# Designing a minibinder for a DUF7718 protein

The surface this binder covers has two parts: a strand with backbone groups available for hydrogen bonding, and a helical face that mixes nonpolar and basic side chains. It belongs to a DUF7718 domain-containing protein from a Euryarchaeota archaeon.

Target sequence: MEEAERQTVWLRKTERVDSLRIIRDGRVRFYSYTYRVKDRGRWKPVVRWDNYDSQPHVDKYDENGGLIEQRPAMAKELKEVVHLATIFRRNLMAMDLAEL

Starting minibinder, 91 residues: MKLTSKETYEALEKLAEKVNSGEMSYEEGQDALEEQFVDVDIIVVSAAFLVLTDDDENTLSKEDVEELKENAEEGEKEIYDRLLEVLERRQ

However plausible they look, the structures and binding effects here are computed, not measured. Each trial makes a few swaps in the best design so far, called the reference, and is compared with it. Because swaps come in groups, any explanation that singles one out is an inference.

Trial 1. Q: What does Y26W/L50Y/D64L do? A: Predicted binding is much weaker. In the reference, binder Y26 hydrogen-bonds to the backbone of target L11, binder L50 lies against target W10, L11 and R12, and binder D64 grazes W10. The variant has no reliable bound position. Tryptophan lacks tyrosine's hydroxyl, and a ring at position 50 may crowd the strand.

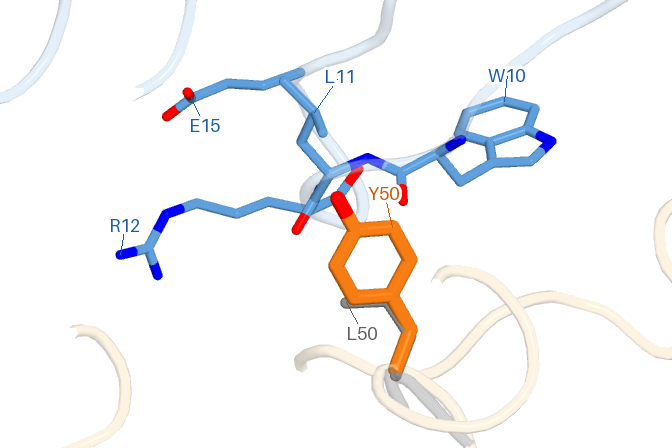
L50Y overlaid on the reference pose, with the old side chain gray, the new one orange, and target W10, L11, R12 and E15 blue. Each close-up shows one of several predicted models, with close polar atoms joined by dashes; the text follows the consensus of the predictions, so the two can differ.

Trial 2. Q: How does E27F/E34G/L50D fare? A: Predicted affinity is far lower, and the binder's placement is uncertain. The swaps remove E27's salt bridge to target R12 and E34's hydrogen bond to target H83. They also put a charge where leucine meets the strand, while glycine may loosen the binder's second helix.

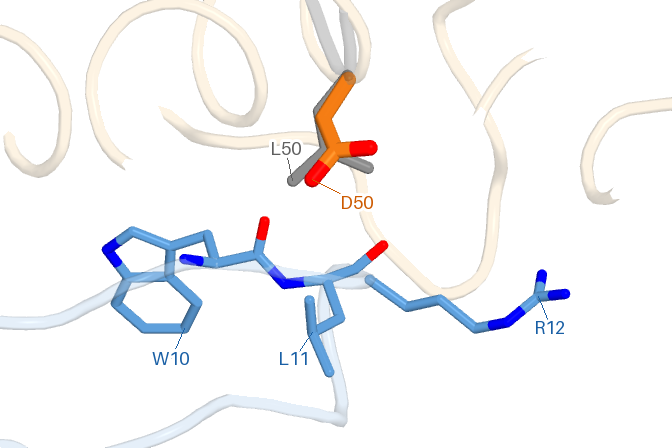
L50D overlaid on the reference pose, beside target W10, L11 and R12.

Trial 3. Q: What comes of E27D/D64E? A: Predicted binding is stronger, and this becomes the reference. The shorter D27 keeps the salt bridge to target R12 and the backbone hydrogen bond to R90, and adds a bridge to R89. On the binder's fourth helix, the longer E64 rests against target W10. Binder N58 loses its backbone bond to target K13. Both swaps preserve charge, so the gain plausibly reflects better reach.

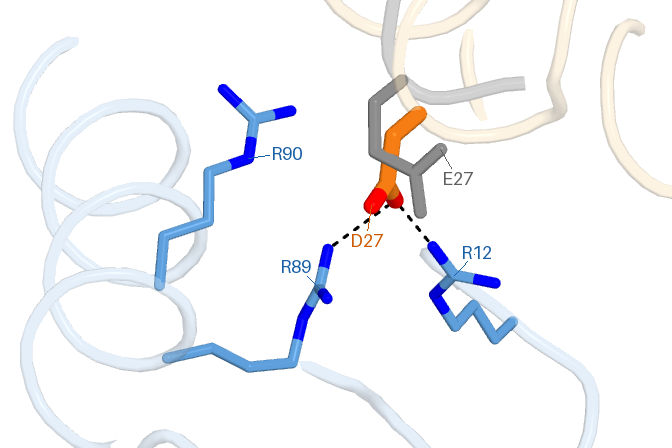
E27D with target R12, R89 and R90.

Trial 4. Q: What happens with Y26H/I42T/L68A? A: The design is less likely to bind, by the model. H26 only brushes target R12, and both it and binder Q30 lack the earlier hydrogen bonds to target L11's backbone. Where I42 touches target V9, L78 and V82, the smaller T42 reaches just V82, and A68 loses hold of target W10. A new backbone bond from binder V40 to target K79 apparently cannot compensate.

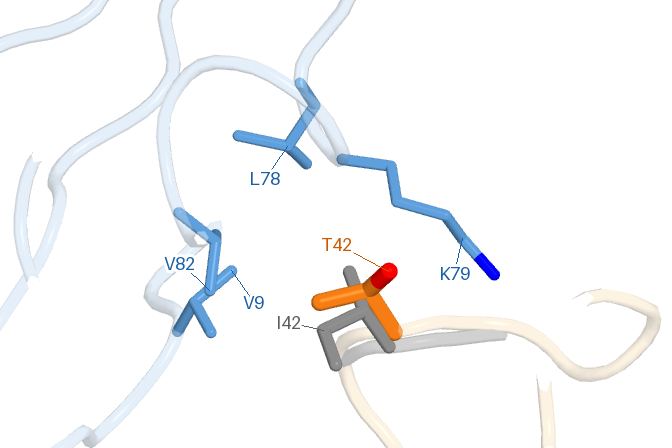
I42T with target V9, L78, K79 and V82.

Trial 5. Q: What is the effect of Y26W/L50Q? A: Predicted affinity is much lower, with no dependable complex to inspect. Both original residues lean on target R12, and Y26 also bonds to the strand's backbone. A bulkier ring and a polar amide may each fit poorly here.

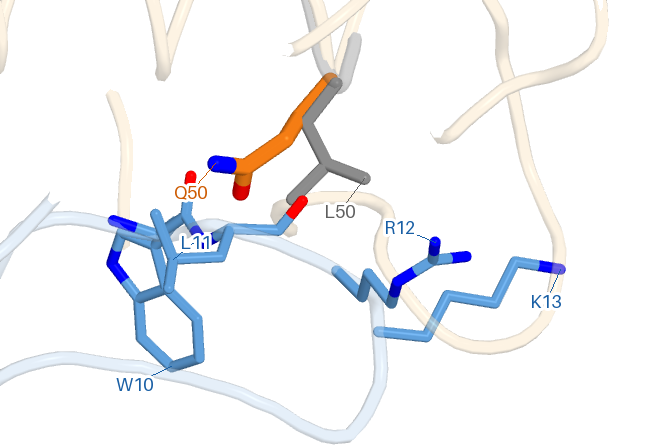
L50Q overlaid on the reference pose, near target W10, L11, R12 and K13.

Trial 6. Q: Where does D54S/T59E/L68F lead? A: To weaker predicted binding. Binder loop position 54 makes no lasting contact before or after, E59 engages target K13 more than threonine does, and F68 touches target W10 as leucine does. These contacts do not explain the decline.

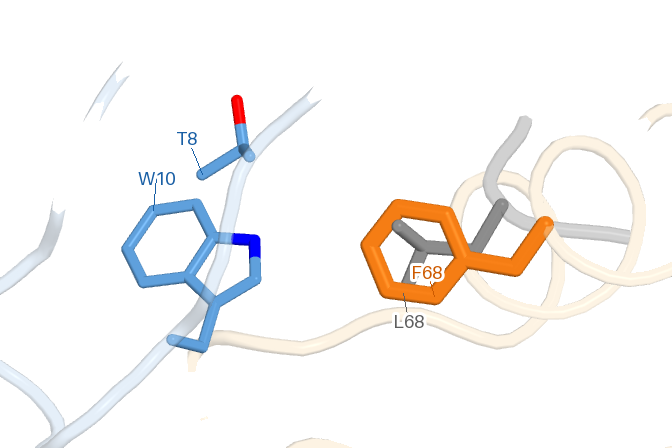
L68F with target T8 and W10.

Trial 7. Q: What about D27P/Q30M? A: By the model, this variant is far less likely to bind, and its position is unresolved. Proline cannot form D27's salt bridges to target R12 and R89, and may distort the second helix. Methionine lacks the amide with which Q30 presumably bonds to target L11's backbone.

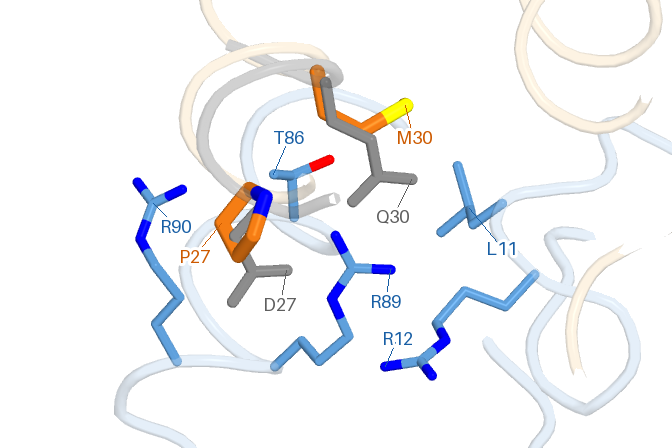
D27P/Q30M with target L11, R12, T86, R89 and R90.

Trial 8. Q: How does D31W/A47L turn out? A: Predicted binding is much weaker, and no convincing arrangement emerges. Tryptophan removes the charge that pairs D31 with target R90. On the binder's third helix, A47 only skims target W10, but that need not mean there is room for leucine.

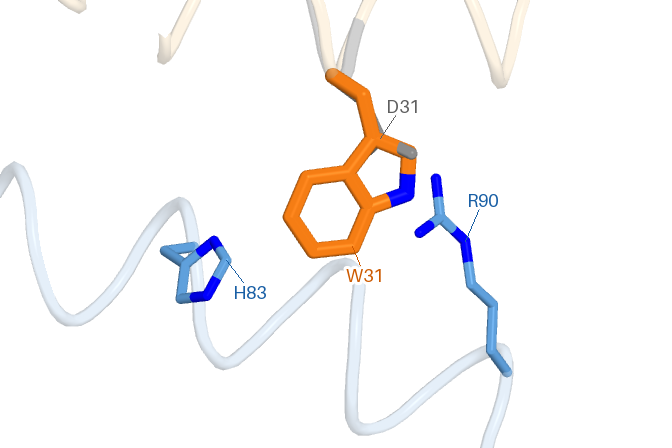
D31W overlaid on the reference pose, beside target H83 and R90.

Trial 9. Q: What does L50E/N71D do? A: It gives far lower predicted affinity, without a trustworthy bound structure. Binder N71 has only a glancing contact with target R6, whereas L50 sits against target R12. Glutamate might seem a natural partner for arginine, but this spot may depend on nonpolar contact with the arginine's long stem.

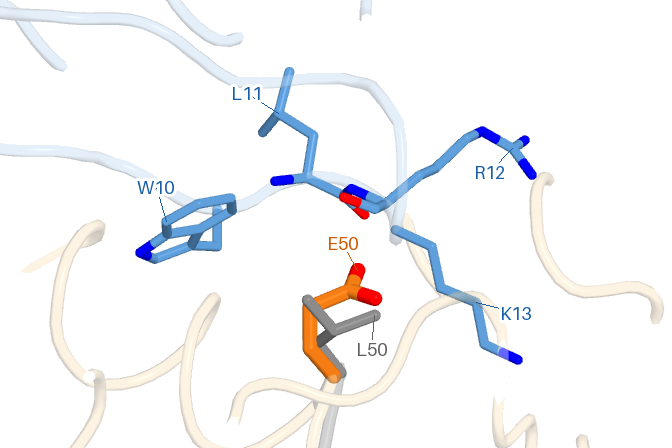
L50E overlaid on the reference pose, near target W10, L11, R12 and K13.

Trial 10. Q: What follows from D27E/I42A? A: Much weaker predicted binding, with the binder's placement in doubt. Glutamate at 27 may forfeit the bridge to target R89, though the starting design accommodates it. That casts suspicion on I42A, since a methyl group can hardly fill isoleucine's place among target V9, L78 and V82.

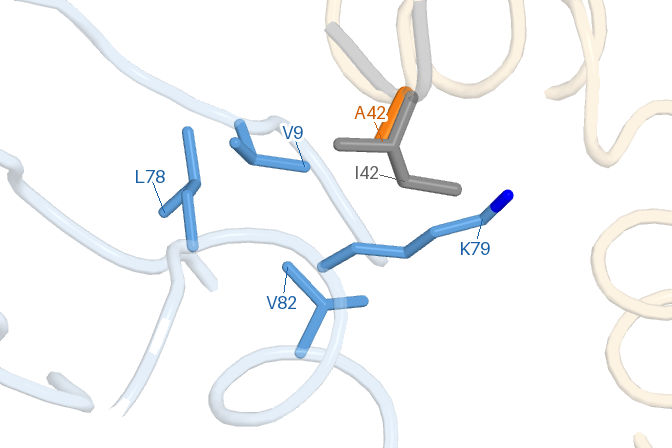
I42A overlaid on the reference pose, among target V9, L78, K79 and V82.

Trial 11. Q: How does A47M/E57Q fare? A: The model makes binding far less likely and offers no reliable new contacts. In the reference, A47 lightly touches target W10, and loop residue E57 grazes target K13. Together with trial 8, this suggests limited space at position 47.

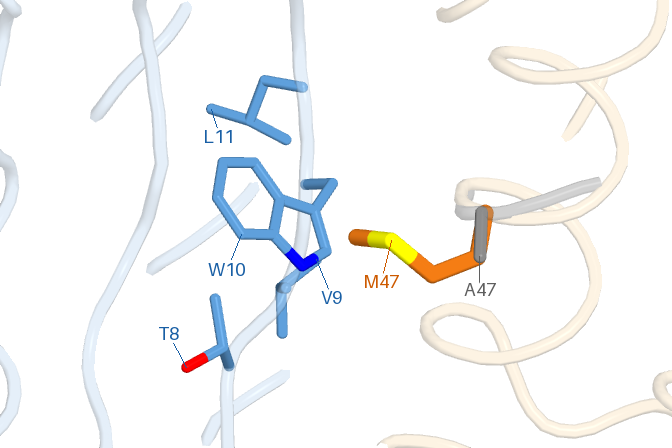
A47M overlaid on the reference pose, along target T8, V9, W10 and L11.

Trial 12. Q: What happens with L50N/E57A? A: Predicted affinity is much lower. N50 trades leucine's contact with target R12 for a hydrogen bond to target W10's backbone, while position 57 still just brushes target K13. The new bond may not repay the lost packing and the cost of stripping water from an amide.

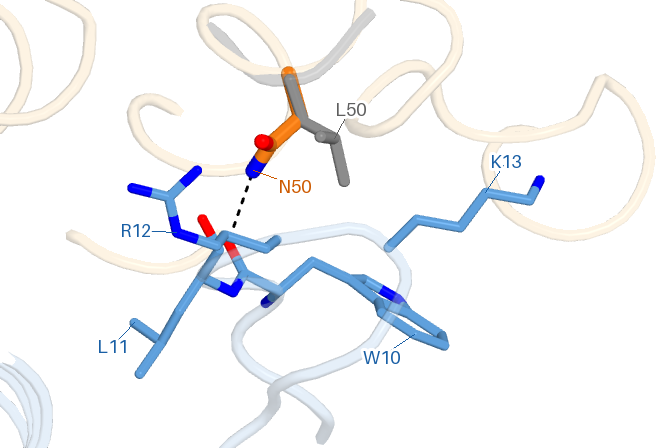
L50N with target W10, L11, R12 and K13.

Trial 13. Q: What comes of E34D/D54K/L60W? A: Predicted binding is far weaker, and the complex is poorly defined. Aspartate may be too short to preserve E34's contacts with target H83, and tryptophan may be too large where loop residue L60 meets target W10. Binder D54 has no persistent target contact to lose.

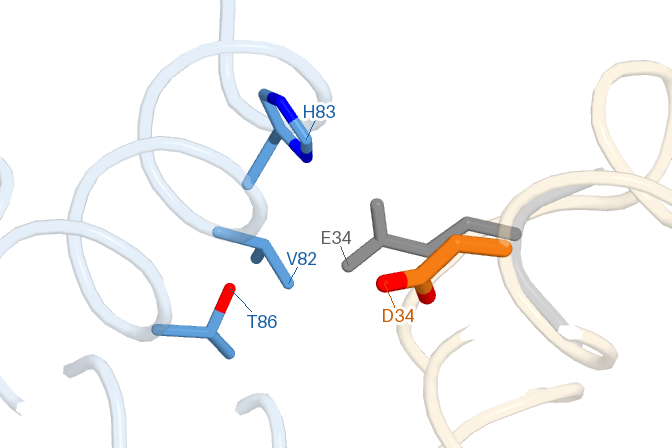
E34D overlaid on the reference pose, beside target V82, H83 and T86.

Trial 14. Q: What is the effect of Q30Y/I43A? A: Predicted affinity is higher, and both swaps join the reference. Y30 gives up glutamine's hydrogen bond to the strand but lies against target L11, V82 and T86, spanning strand and helix. A43 touches target V9 in place of Q7 and L78, and binder D41 gains a hydrogen bond to Q7. The ring's broad contact may help, as may the room that alanine frees.

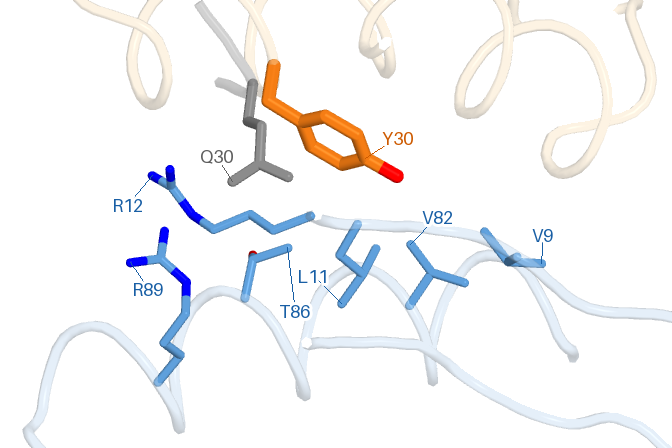
Q30Y with target V9, L11, R12, V82, T86 and R89.

Trial 15. Q: How does D27W/Y30M turn out? A: Binding is predicted to be much weaker, with no settled placement. In the reference, D27 pairs with target R12, R89 and R90, charges that tryptophan cannot balance. Flexible methionine may also be a poor substitute for Y30's flat ring against target L11, V82 and T86.

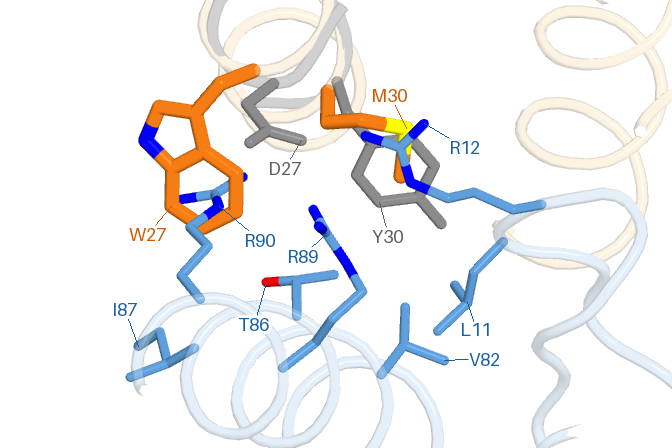
D27W/Y30M overlaid on the reference pose, with target L11, R12, V82, T86, I87, R89 and R90.

Trial 16. Q: What does E34L/L68N/N71Q do? A: The design is more likely to bind, by the model, and becomes the reference. L34 loses the hydrogen bond to target H83 but rests against both H83 and V82. N68 exchanges contact with target W10 for a hydrogen bond to T8's backbone, and the longer Q71 reaches target R6. Elsewhere, binder Y30 and L50 gain contact with W10, and Y30 bonds to its backbone, while A43 leaves target V9. A closer fit along both strand and helix plausibly explains the gain.

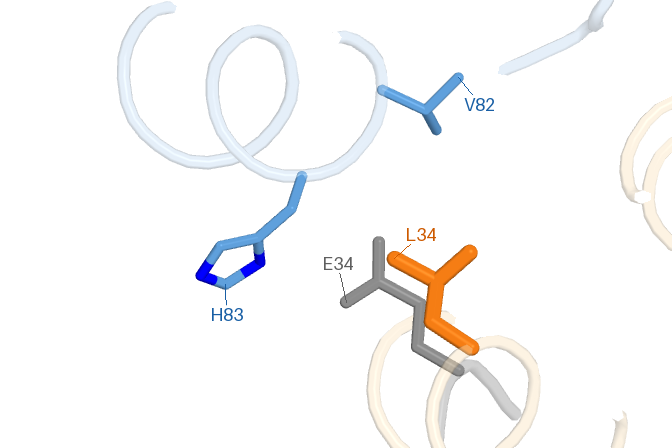
E34L with target V82 and H83.

The best design overall combines trials 3, 14 and 16, carrying E27D/Q30Y/E34L/I43A/D64E/L68N/N71Q. Its predicted binding is much stronger than the starting design's, and its interface is modelled with confidence.

Final sequence: MKLTSKETYEALEKLAEKVNSGEMSYDEGYDALLEQFVDVDIAVVSAAFLVLTDDDENTLSKEEVEENKEQAEEGEKEIYDRLLEVLERRQ

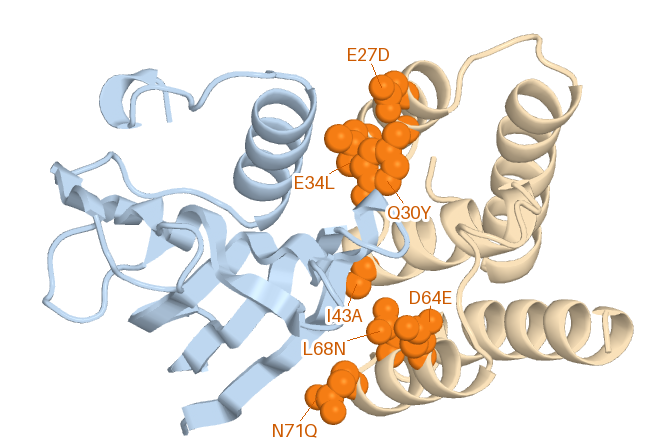
The final complex, with the target pale blue, the binder pale orange, and side chains that differ from the start as orange spheres.

What does this target want from a binder? At its arginines, the predictions favor acids: binder D27 facing R12, R89 and R90, with D31 also meeting R90. Across its strand and helix, they favor substantial hydrophobic side chains: binder Y30 on W10, L11 and T86, L34 on V82 and H83, and I42 among V9, L78, K79 and V82.

Along the strand, the favored design hydrogen-bonds to the target's backbone through binder Y26, Y30, S46 and N68, and surrounds target W10 with L50, L60 and E64. The predictions argue against polar or aromatic replacements at binder position 50, enlarging 47, shrinking 42, replacing tyrosine at 26 or removing the acid at 27, though each caution rests on swaps made alongside others.